Researcher: The binder covers a patch of strands and loops on a bacterial 4-hydroxy-4-methyl-2-oxoglutarate aldolase, where aromatic rings and a run of glycines lie among charged side chains.

The target sequence is: MKTADLIDNHAEKLSLIHLPLRQFGTKTHFAGPVQTVKCFEDNTIVRAQLETPGEGRILVVDGGGSTRIALLGDMLAQLAIDNGWAGIVLNAAIRDSVEIADMDTLVFALATSPVKSAKEGWGKTECPIHIGGVEIIPGDWLYGDADGVLHSKVKLT

The starting minibinder, 82 residues long, is: ESLEAIVRRILKRLYPDLTDEQFERIAEKVAEEIRENLGKISAEEAHARMIEIHRSILDEVNEDMVINFYDLLVDEVKRQAQ

A model of the two together, with the target as the first chain:
Amino acid sequence: MKTADLIDNHAEKLSLIHLPLRQFGTKTHFAGPVQTVKCFEDNTIVRAQLETPGEGRILVVDGGGSTRIALLGDMLAQLAIDNGWAGIVLNAAIRDSVEIADMDTLVFALATSPVKSAKEGWGKTECPIHIGGVEIIPGDWLYGDADGVLHSKVKLT
Amino acid sequence: ESLEAIVRRILKRLYPDLTDEQFERIAEKVAEEIRENLGKISAEEAHARMIEIHRSILDEVNEDMVINFYDLLVDEVKRQAQ
């Protein structure tokens, strides 16, 4: 179901993530429960989460809105695919955008940057995050397509 | 590592290009805020107060970035206290 149709029918339960997200990957839409990461210019915890079974979850990364460095490249995007993650949303930058555009996933990010992140273990997971004016906690639901990413506290199907 | 040192280390990642005067003013206010209010106010109130500290010194403030900064700073402070 398109995000436009979802919000028309369920406006009270949905919030738009107010970020200028760019879309990457060959998948055109996703829906799924959320796992969260909070970090700043360090992708250690992003990698750690993507190494676990995704089970159809969407990883949502609160990178503080920094676009100075990339938290995700093609190797981590492939790891997400291999481990069954439905997609990834980052208020941060990615790299390897041409490679990711051809991959069987859906990634939303603020920007691209060729600079790789630090790997010093700074960050946390399974925590509340705030991105684009929306608080998101693990187990909430996201619905995403070319028109945007919507948040709900419950599954709407 | 002292509270003041933790604050300065993390603030430097957030604002690498601040003048020394702006940086020290923010660092002092952030450390005092943590010292006085950590564990005594709600997370929502703490985020709002932290945003106001940054706005009092900086012309432009990204609220999502400040919230991210505060939460990561608090986690580091608590981690080192153990």

How do they meet?

Modeller: Binder helix 4 lies across target Lys38, Phe40, Gly64 and His130, while helix 1 reaches target Phe40 and Trp122. All structures and outcomes here are computed, so experiments could show something different.

Researcher: In helix 3, binder His47 only grazes target His130. What does H47Y do?

Modeller: It ranks better and becomes the running best. Tyr47 rests against target His130, probably because its longer side chain closes the gap.

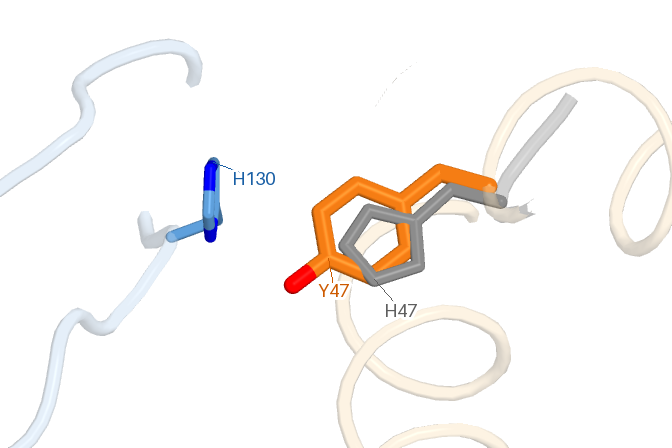
H47Y beside target His130, with the old side chain gray, the new one orange and target residues blue. These views use one predicted model apiece and draw its polar contacts as dashes; only those that persist from model to model count as bonds in the text.

Researcher: Binder Asn62, in the loop before helix 4, brushes target Gly64. What about N62L?

Modeller: The design ranks far worse, with no reliable placement on the target. So faint a contact doesn't explain that, though asparagine may help shape the loop.

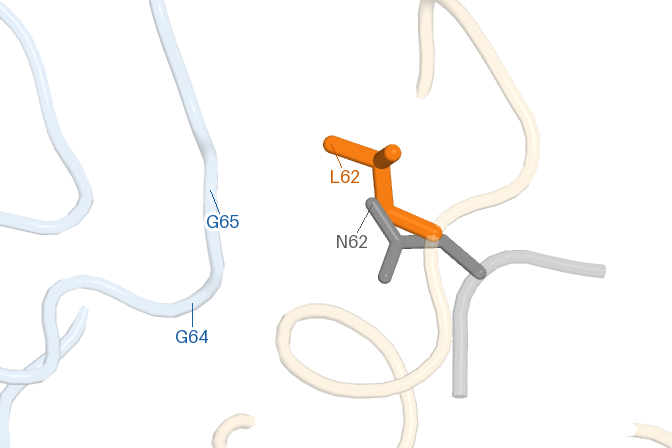
N62L near target Gly64 and Gly65.

Researcher: M65G+L72Y changes helix 4, where Met65 contacts target Phe40 and Gly64, and Leu72 contacts target Lys38, Cys39 and Trp122. How does it fare?

Modeller: Far worse than the running best, and its binding mode is uncertain. Glycine removes packing and may loosen the helix, while tyrosine may crowd its site. Either could be responsible.

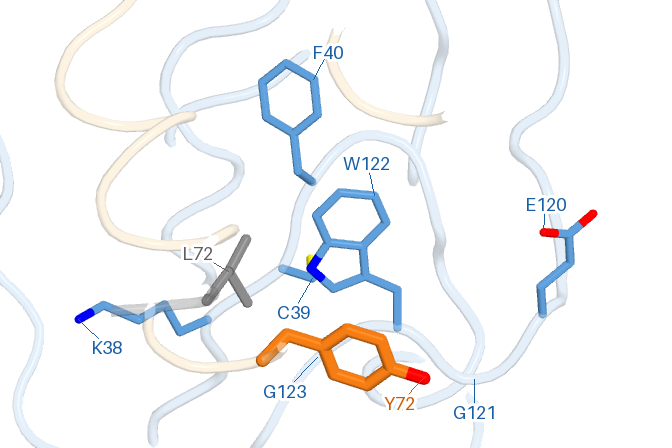
L72Y among target Lys38, Cys39, Phe40 and Trp122.

Researcher: And Y47Q, replacing the binder ring that lies on target His130?

Modeller: That ranks worse. Gln47 makes no lasting contact, and binder Asp64 loses its packing against target Ile131. A large ring seems to suit this spot.

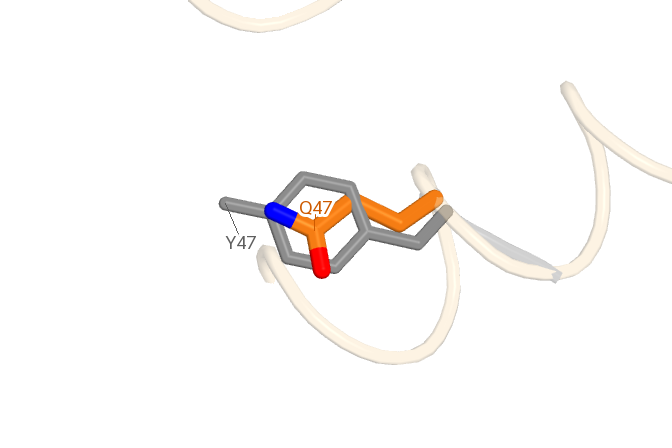
Y47Q, with the old binder laid onto the new pose.

Researcher: In helix 4, Asn68 hydrogen-bonds to the backbone of target Cys39 and Asp62 and touches target Gly64. What happens with N68D?

Modeller: It ranks far worse, and no dependable complex emerges. Aspartate lacks the amide's hydrogen-bond donor and puts negative charge beside target Asp62, both probably costly.

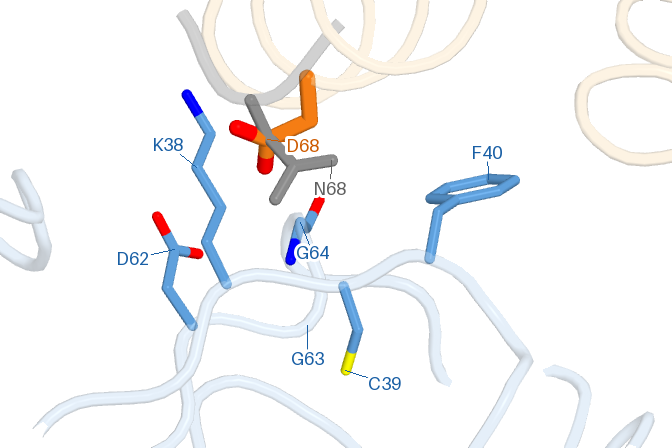
N68D near target Cys39, Asp62 and Gly64.

Researcher: Binder Pro16, in a loop, leans on target Arg68. What comes of P16W?

Modeller: A worse ranking. Trp16 still meets target Arg68, and binder Asp64, Met65 and Phe69 even gain contacts, so the contacts don't explain it. Perhaps the loop benefits from proline's rigidity.

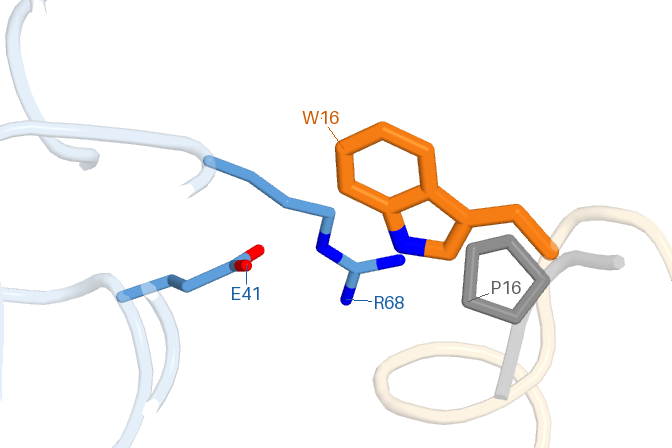
P16W beside target Glu41 and Arg68.

Researcher: Asp75 in helix 4 packs against target Lys124 and forms a salt bridge with it. How about D75E?

Modeller: It ranks worse, although both interactions persist. The reason is unclear, but a longer, more flexible side chain may cost more to hold in place.

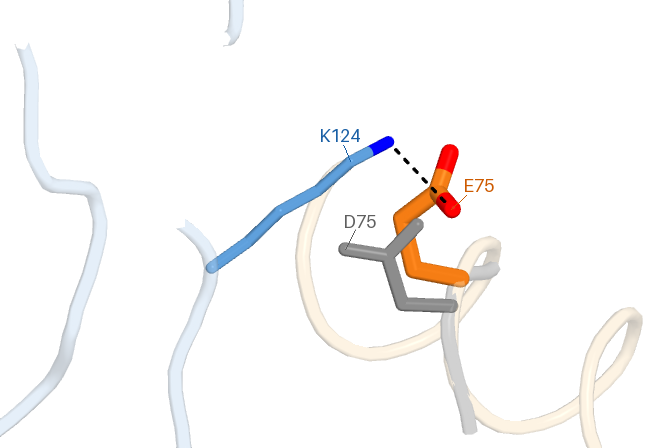
D75E beside target Lys124.

Researcher: Arg13 in helix 1 has a salt bridge to target Glu120, packing with target Trp122 and a backbone hydrogen bond to target Arg68. Binder Asn68 bonds to the target backbone. What does R13E+N68H give?

Modeller: A design that ranks far worse and can't be placed with confidence. Glu13 may repel target Glu120, and His68 may fit poorly, but their effects aren't separated.

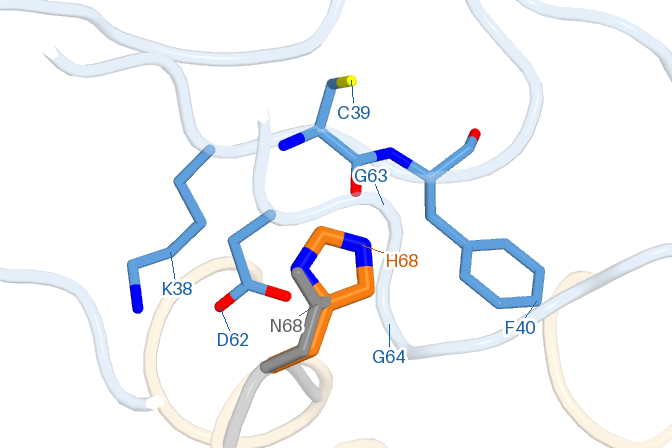
N68H laid onto the earlier design's pose, near target Cys39, Phe40 and Asp62.

Researcher: What about N62T, at the binder loop residue that skims target Gly64?

Modeller: This one ranks worse. Thr62 has no stable contact, and binder Tyr47 comes off target His130, suggesting that loop changes can travel to helix 3.

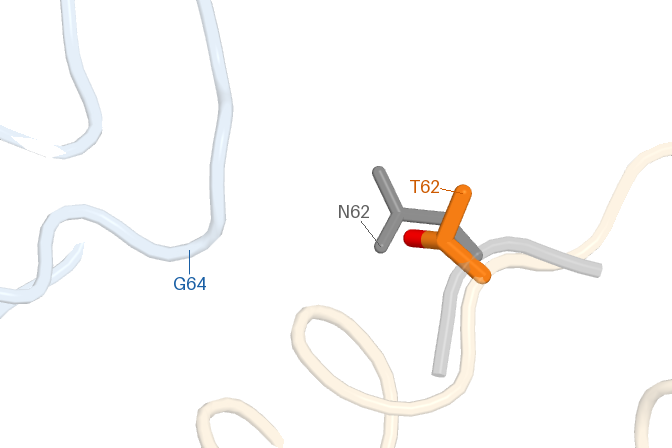
N62T near target Gly64.

Researcher: N68L puts a hydrocarbon side chain where binder Asn68 bonds to the backbone of target Cys39 and Asp62. How does it rank?

Modeller: Far better, and it joins H47Y in the running best. Leu68 nestles against target Lys38, Phe40, Gly63 and Gly64. Binder Asp64 gains a hydrogen bond to target Asn91, and binder Met65 reaches target Ser66. Binder Asp75 gains a salt bridge to target Lys38 but loses packing with target Lys124. Filling this hollow with nonpolar atoms likely outweighs hydrogen bonds that asparagine could also make with water.

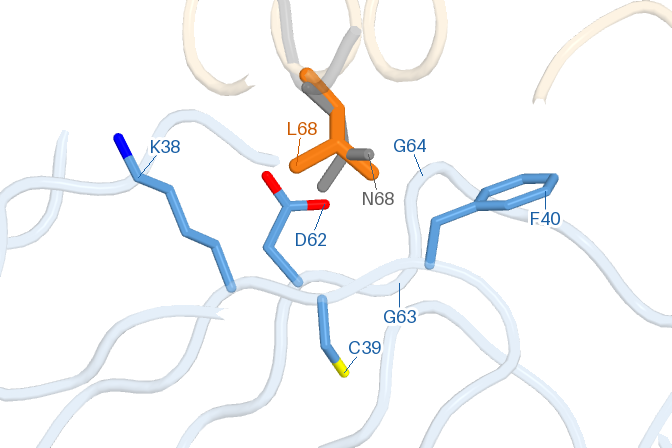
N68L among target Lys38, Phe40, Gly63 and Gly64.

Researcher: Binder Met65 now lies against target Phe40, Gly64 and Ser66. What does M65N do?

Modeller: It ranks worse. Asn65 trades that packing for a hydrogen bond to the backbone of target Gly64, and binder Asp71 loses its salt bridge to target Lys38. Nonpolar coverage seems more valuable here too.

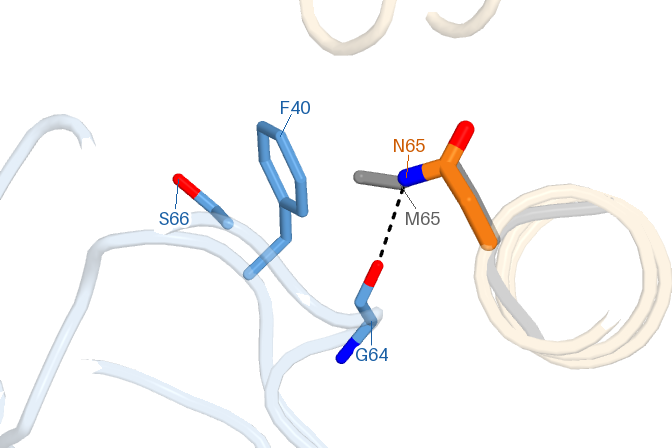
M65N beside target Phe40, Gly64 and Ser66.

Researcher: With Leu68 in place, binder Asn62 lightly touches target Gly64 and Gly65. How does N62L do in this setting?

Modeller: Again it ranks far worse, without a trustworthy pose. The contacts offer no explanation.

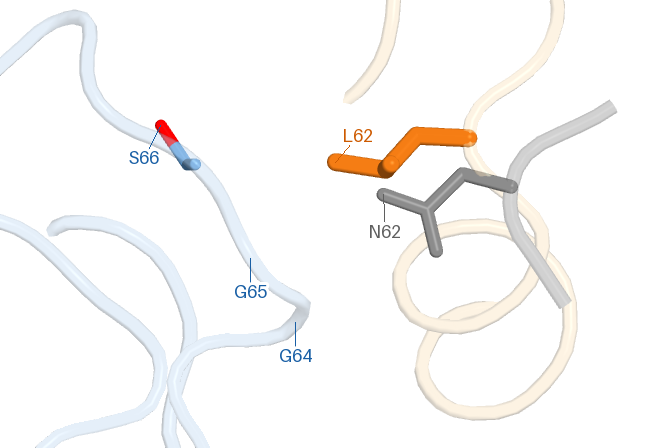
N62L near target Gly64, Gly65 and Ser66.

Researcher: L14F+N62L combines that loop mutation with one in helix 1, where Leu14 touches target Phe40 and Trp122. The result?

Modeller: It ranks about the same and isn't kept. Phe14 meets both rings, and Leu62 sits against target Gly65. Binder Leu68 and Leu72 gain packing, but binder Met65 leaves target Gly64, and binder Asp71 and Asp75 lose salt bridges to target Lys38 and Lys124, respectively. Phe14 apparently offsets the cost of Leu62, so that mutation's outcome depends on context.

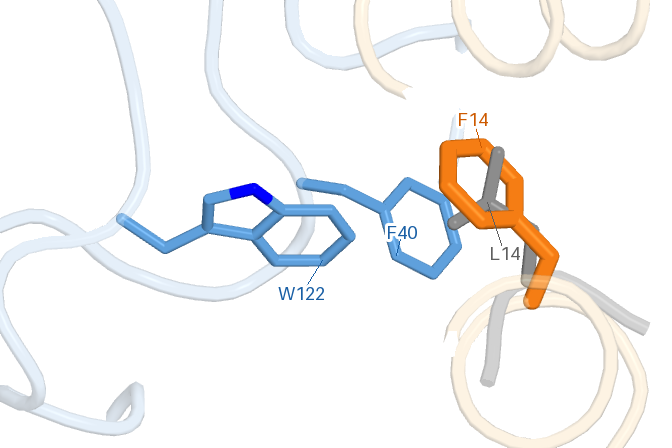
L14F beside target Phe40 and Trp122.

Researcher: Asp64 in helix 4 hydrogen-bonds to target Asn91 and the backbone of target Gly132, and touches target Ile131. What about D64K?

Modeller: The design ranks far worse, its position on the target unresolved. Lysine can't accept hydrogen bonds as aspartate does, and is probably too long for this niche.

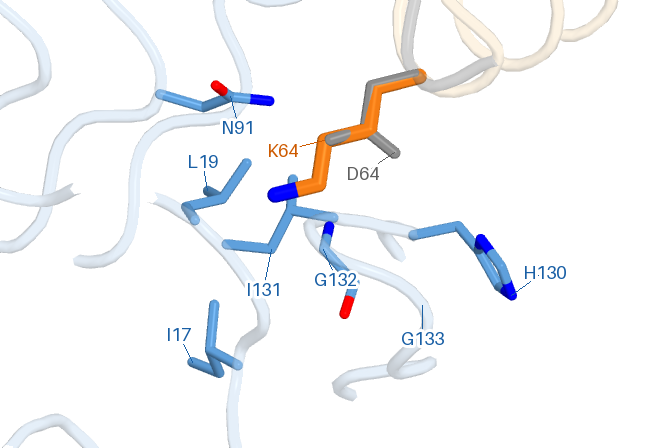
D64K laid onto the earlier design's pose, near target Asn91, Ile131 and Gly132.

Researcher: L14F+K78E changes binder Leu14, on target Phe40 and Trp122, and Lys78 in helix 4, which has no persistent target contact. How does it compare?

Modeller: It ranks better, and both mutations enter the running best. Phe14 contacts both rings, and its backbone hydrogen-bonds to target Arg68. Binder Leu68 adds packing with target Asp62, and binder Leu72 with target Lys38 and Cys39. Glu78 stays off the interface. Aromatic packing is a plausible cause, but the charge change could also contribute.

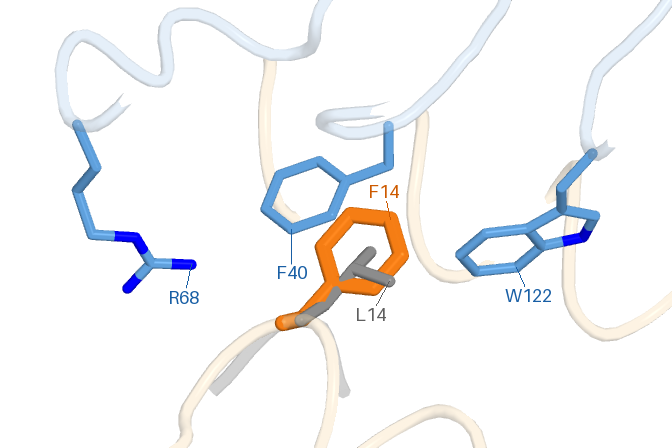
L14F among target Phe40, Arg68 and Trp122.

Researcher: Binder Leu68 now touches target Lys38, Phe40, Asp62, Gly63 and Gly64. What happens with its isomer, in L68I?

Modeller: That ranks far worse. Ile68 retains only target Lys38 and Asp62. Binder Met65 and Leu72 lose some packing, and binder Asp75 loses its bridge to target Lys38 while regaining packing with target Lys124. Isoleucine branches nearer the backbone and probably can't fill the hollow as leucine does.

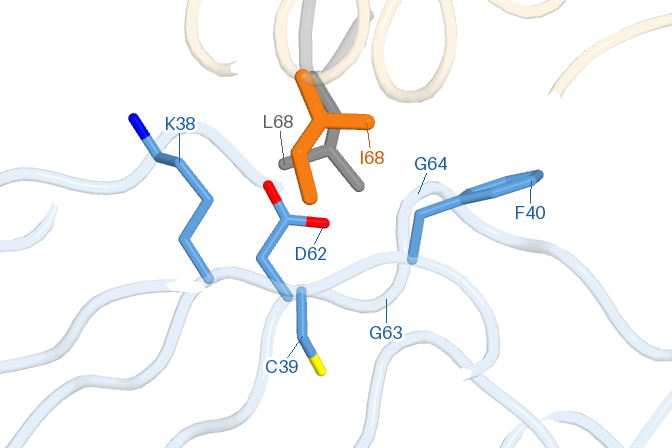
L68I among target Lys38, Phe40, Asp62 and Gly64.

Researcher: Binder Arg13 pairs with target Glu120 and lies on target Trp122, while Ile67 in helix 4 meets target His130. And R13E+I67K?

Modeller: The pair ranks worse. Glu13 keeps the ring contact without the salt bridge, and Lys67 hardly reaches target His130, though binder Tyr47 gains a hydrogen bond to it. Charge repulsion, lost packing or both may be responsible.

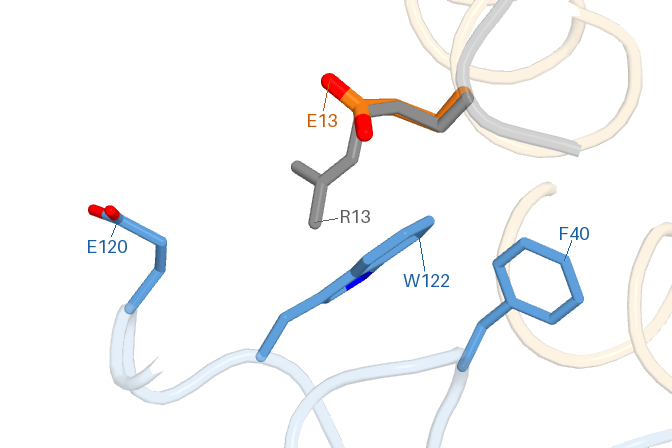
R13E near target Phe40, Glu120 and Trp122.

Researcher: I10V+R13W changes that same arginine and Ile10, also in helix 1 and on target Trp122. Where does it land?

Modeller: It ranks worse. Trp13 contacts target Phe40, Ala118 and Trp122 and hydrogen-bonds to the Phe40 backbone, but the salt bridge is gone, and binder Val10 and Phe14 both lose target Trp122. The gains seemingly don't cover the losses, though neither mutation can be blamed alone.

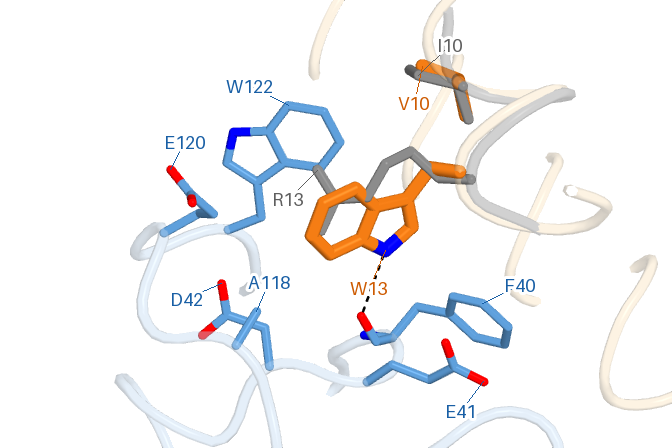
I10V+R13W near target Phe40, Ala118, Glu120 and Trp122.

Researcher: Binder Leu72 sits against target Lys38, Cys39 and Trp122. What does L72F do?

Modeller: The ranking is essentially unchanged, so leucine stays. Phe72 keeps those contacts and adds target Gly123, suggesting room for a ring but little benefit.

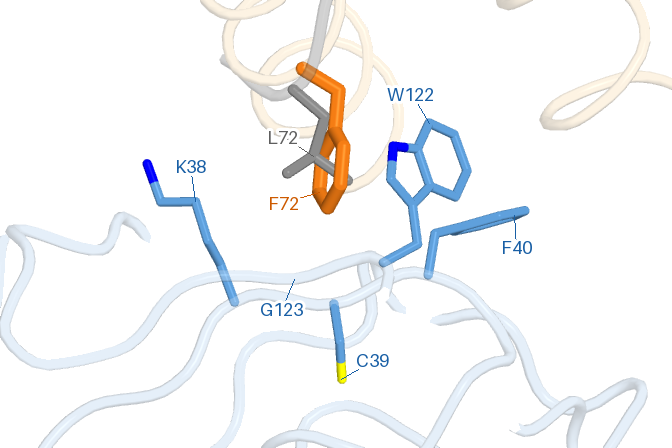
L72F among target Lys38, Cys39, Trp122 and Gly123.

Researcher: Which design is best overall?

Modeller: The one carrying L14F+H47Y+N68L+K78E, which ranks far better than the start and has a confidently predicted interface.

Its sequence is: ESLEAIVRRILKRFYPDLTDEQFERIAEKVAEEIRENLGKISAEEAYARMIEIHRSILDEVNEDMVILFYDLLVDEVERQAQ

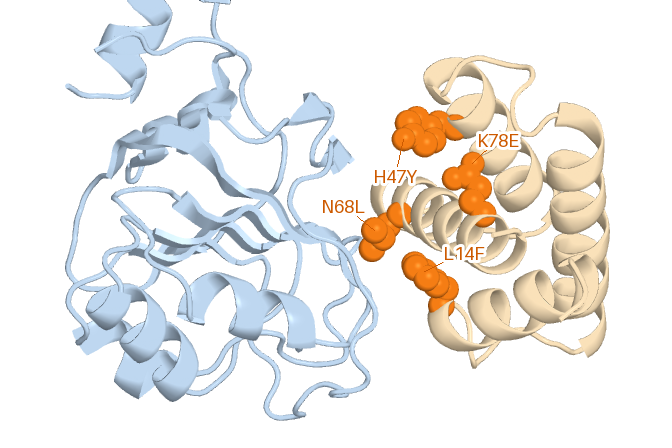
The final complex, with the target pale blue, the binder pale orange and side chains that differ from the start as orange spheres.

Researcher: So what does this target want from a binder?

Modeller: The predictions favor a closely fitted nonpolar face on helix 4. Binder Leu68 fills the hollow between target Phe40 and the glycine loop, flanked by methionine at 65 and leucine or phenylalanine at 72. Short acidic side chains border that face: binder Asp64 bonds to target Asn91 and Gly132, Asp71 pairs with target Lys38, and Asp75 with target Lys38 and Lys124.

On helix 1, they favor Ile10, Arg13 and Phe14 around target Trp122, with the arginine also pairing with target Glu120, though the improvement with Phe14 comes alongside Glu78. Binder Tyr47 and Ile67 cover target His130.

For predicted binding, avoid aspartate or isoleucine at binder position 68, lysine at 64, asparagine at 65, glutamine at 47 and glutamate at 75. Binder loop residues Pro16 and Asn62 are also best kept, since they matter more than their contacts suggest.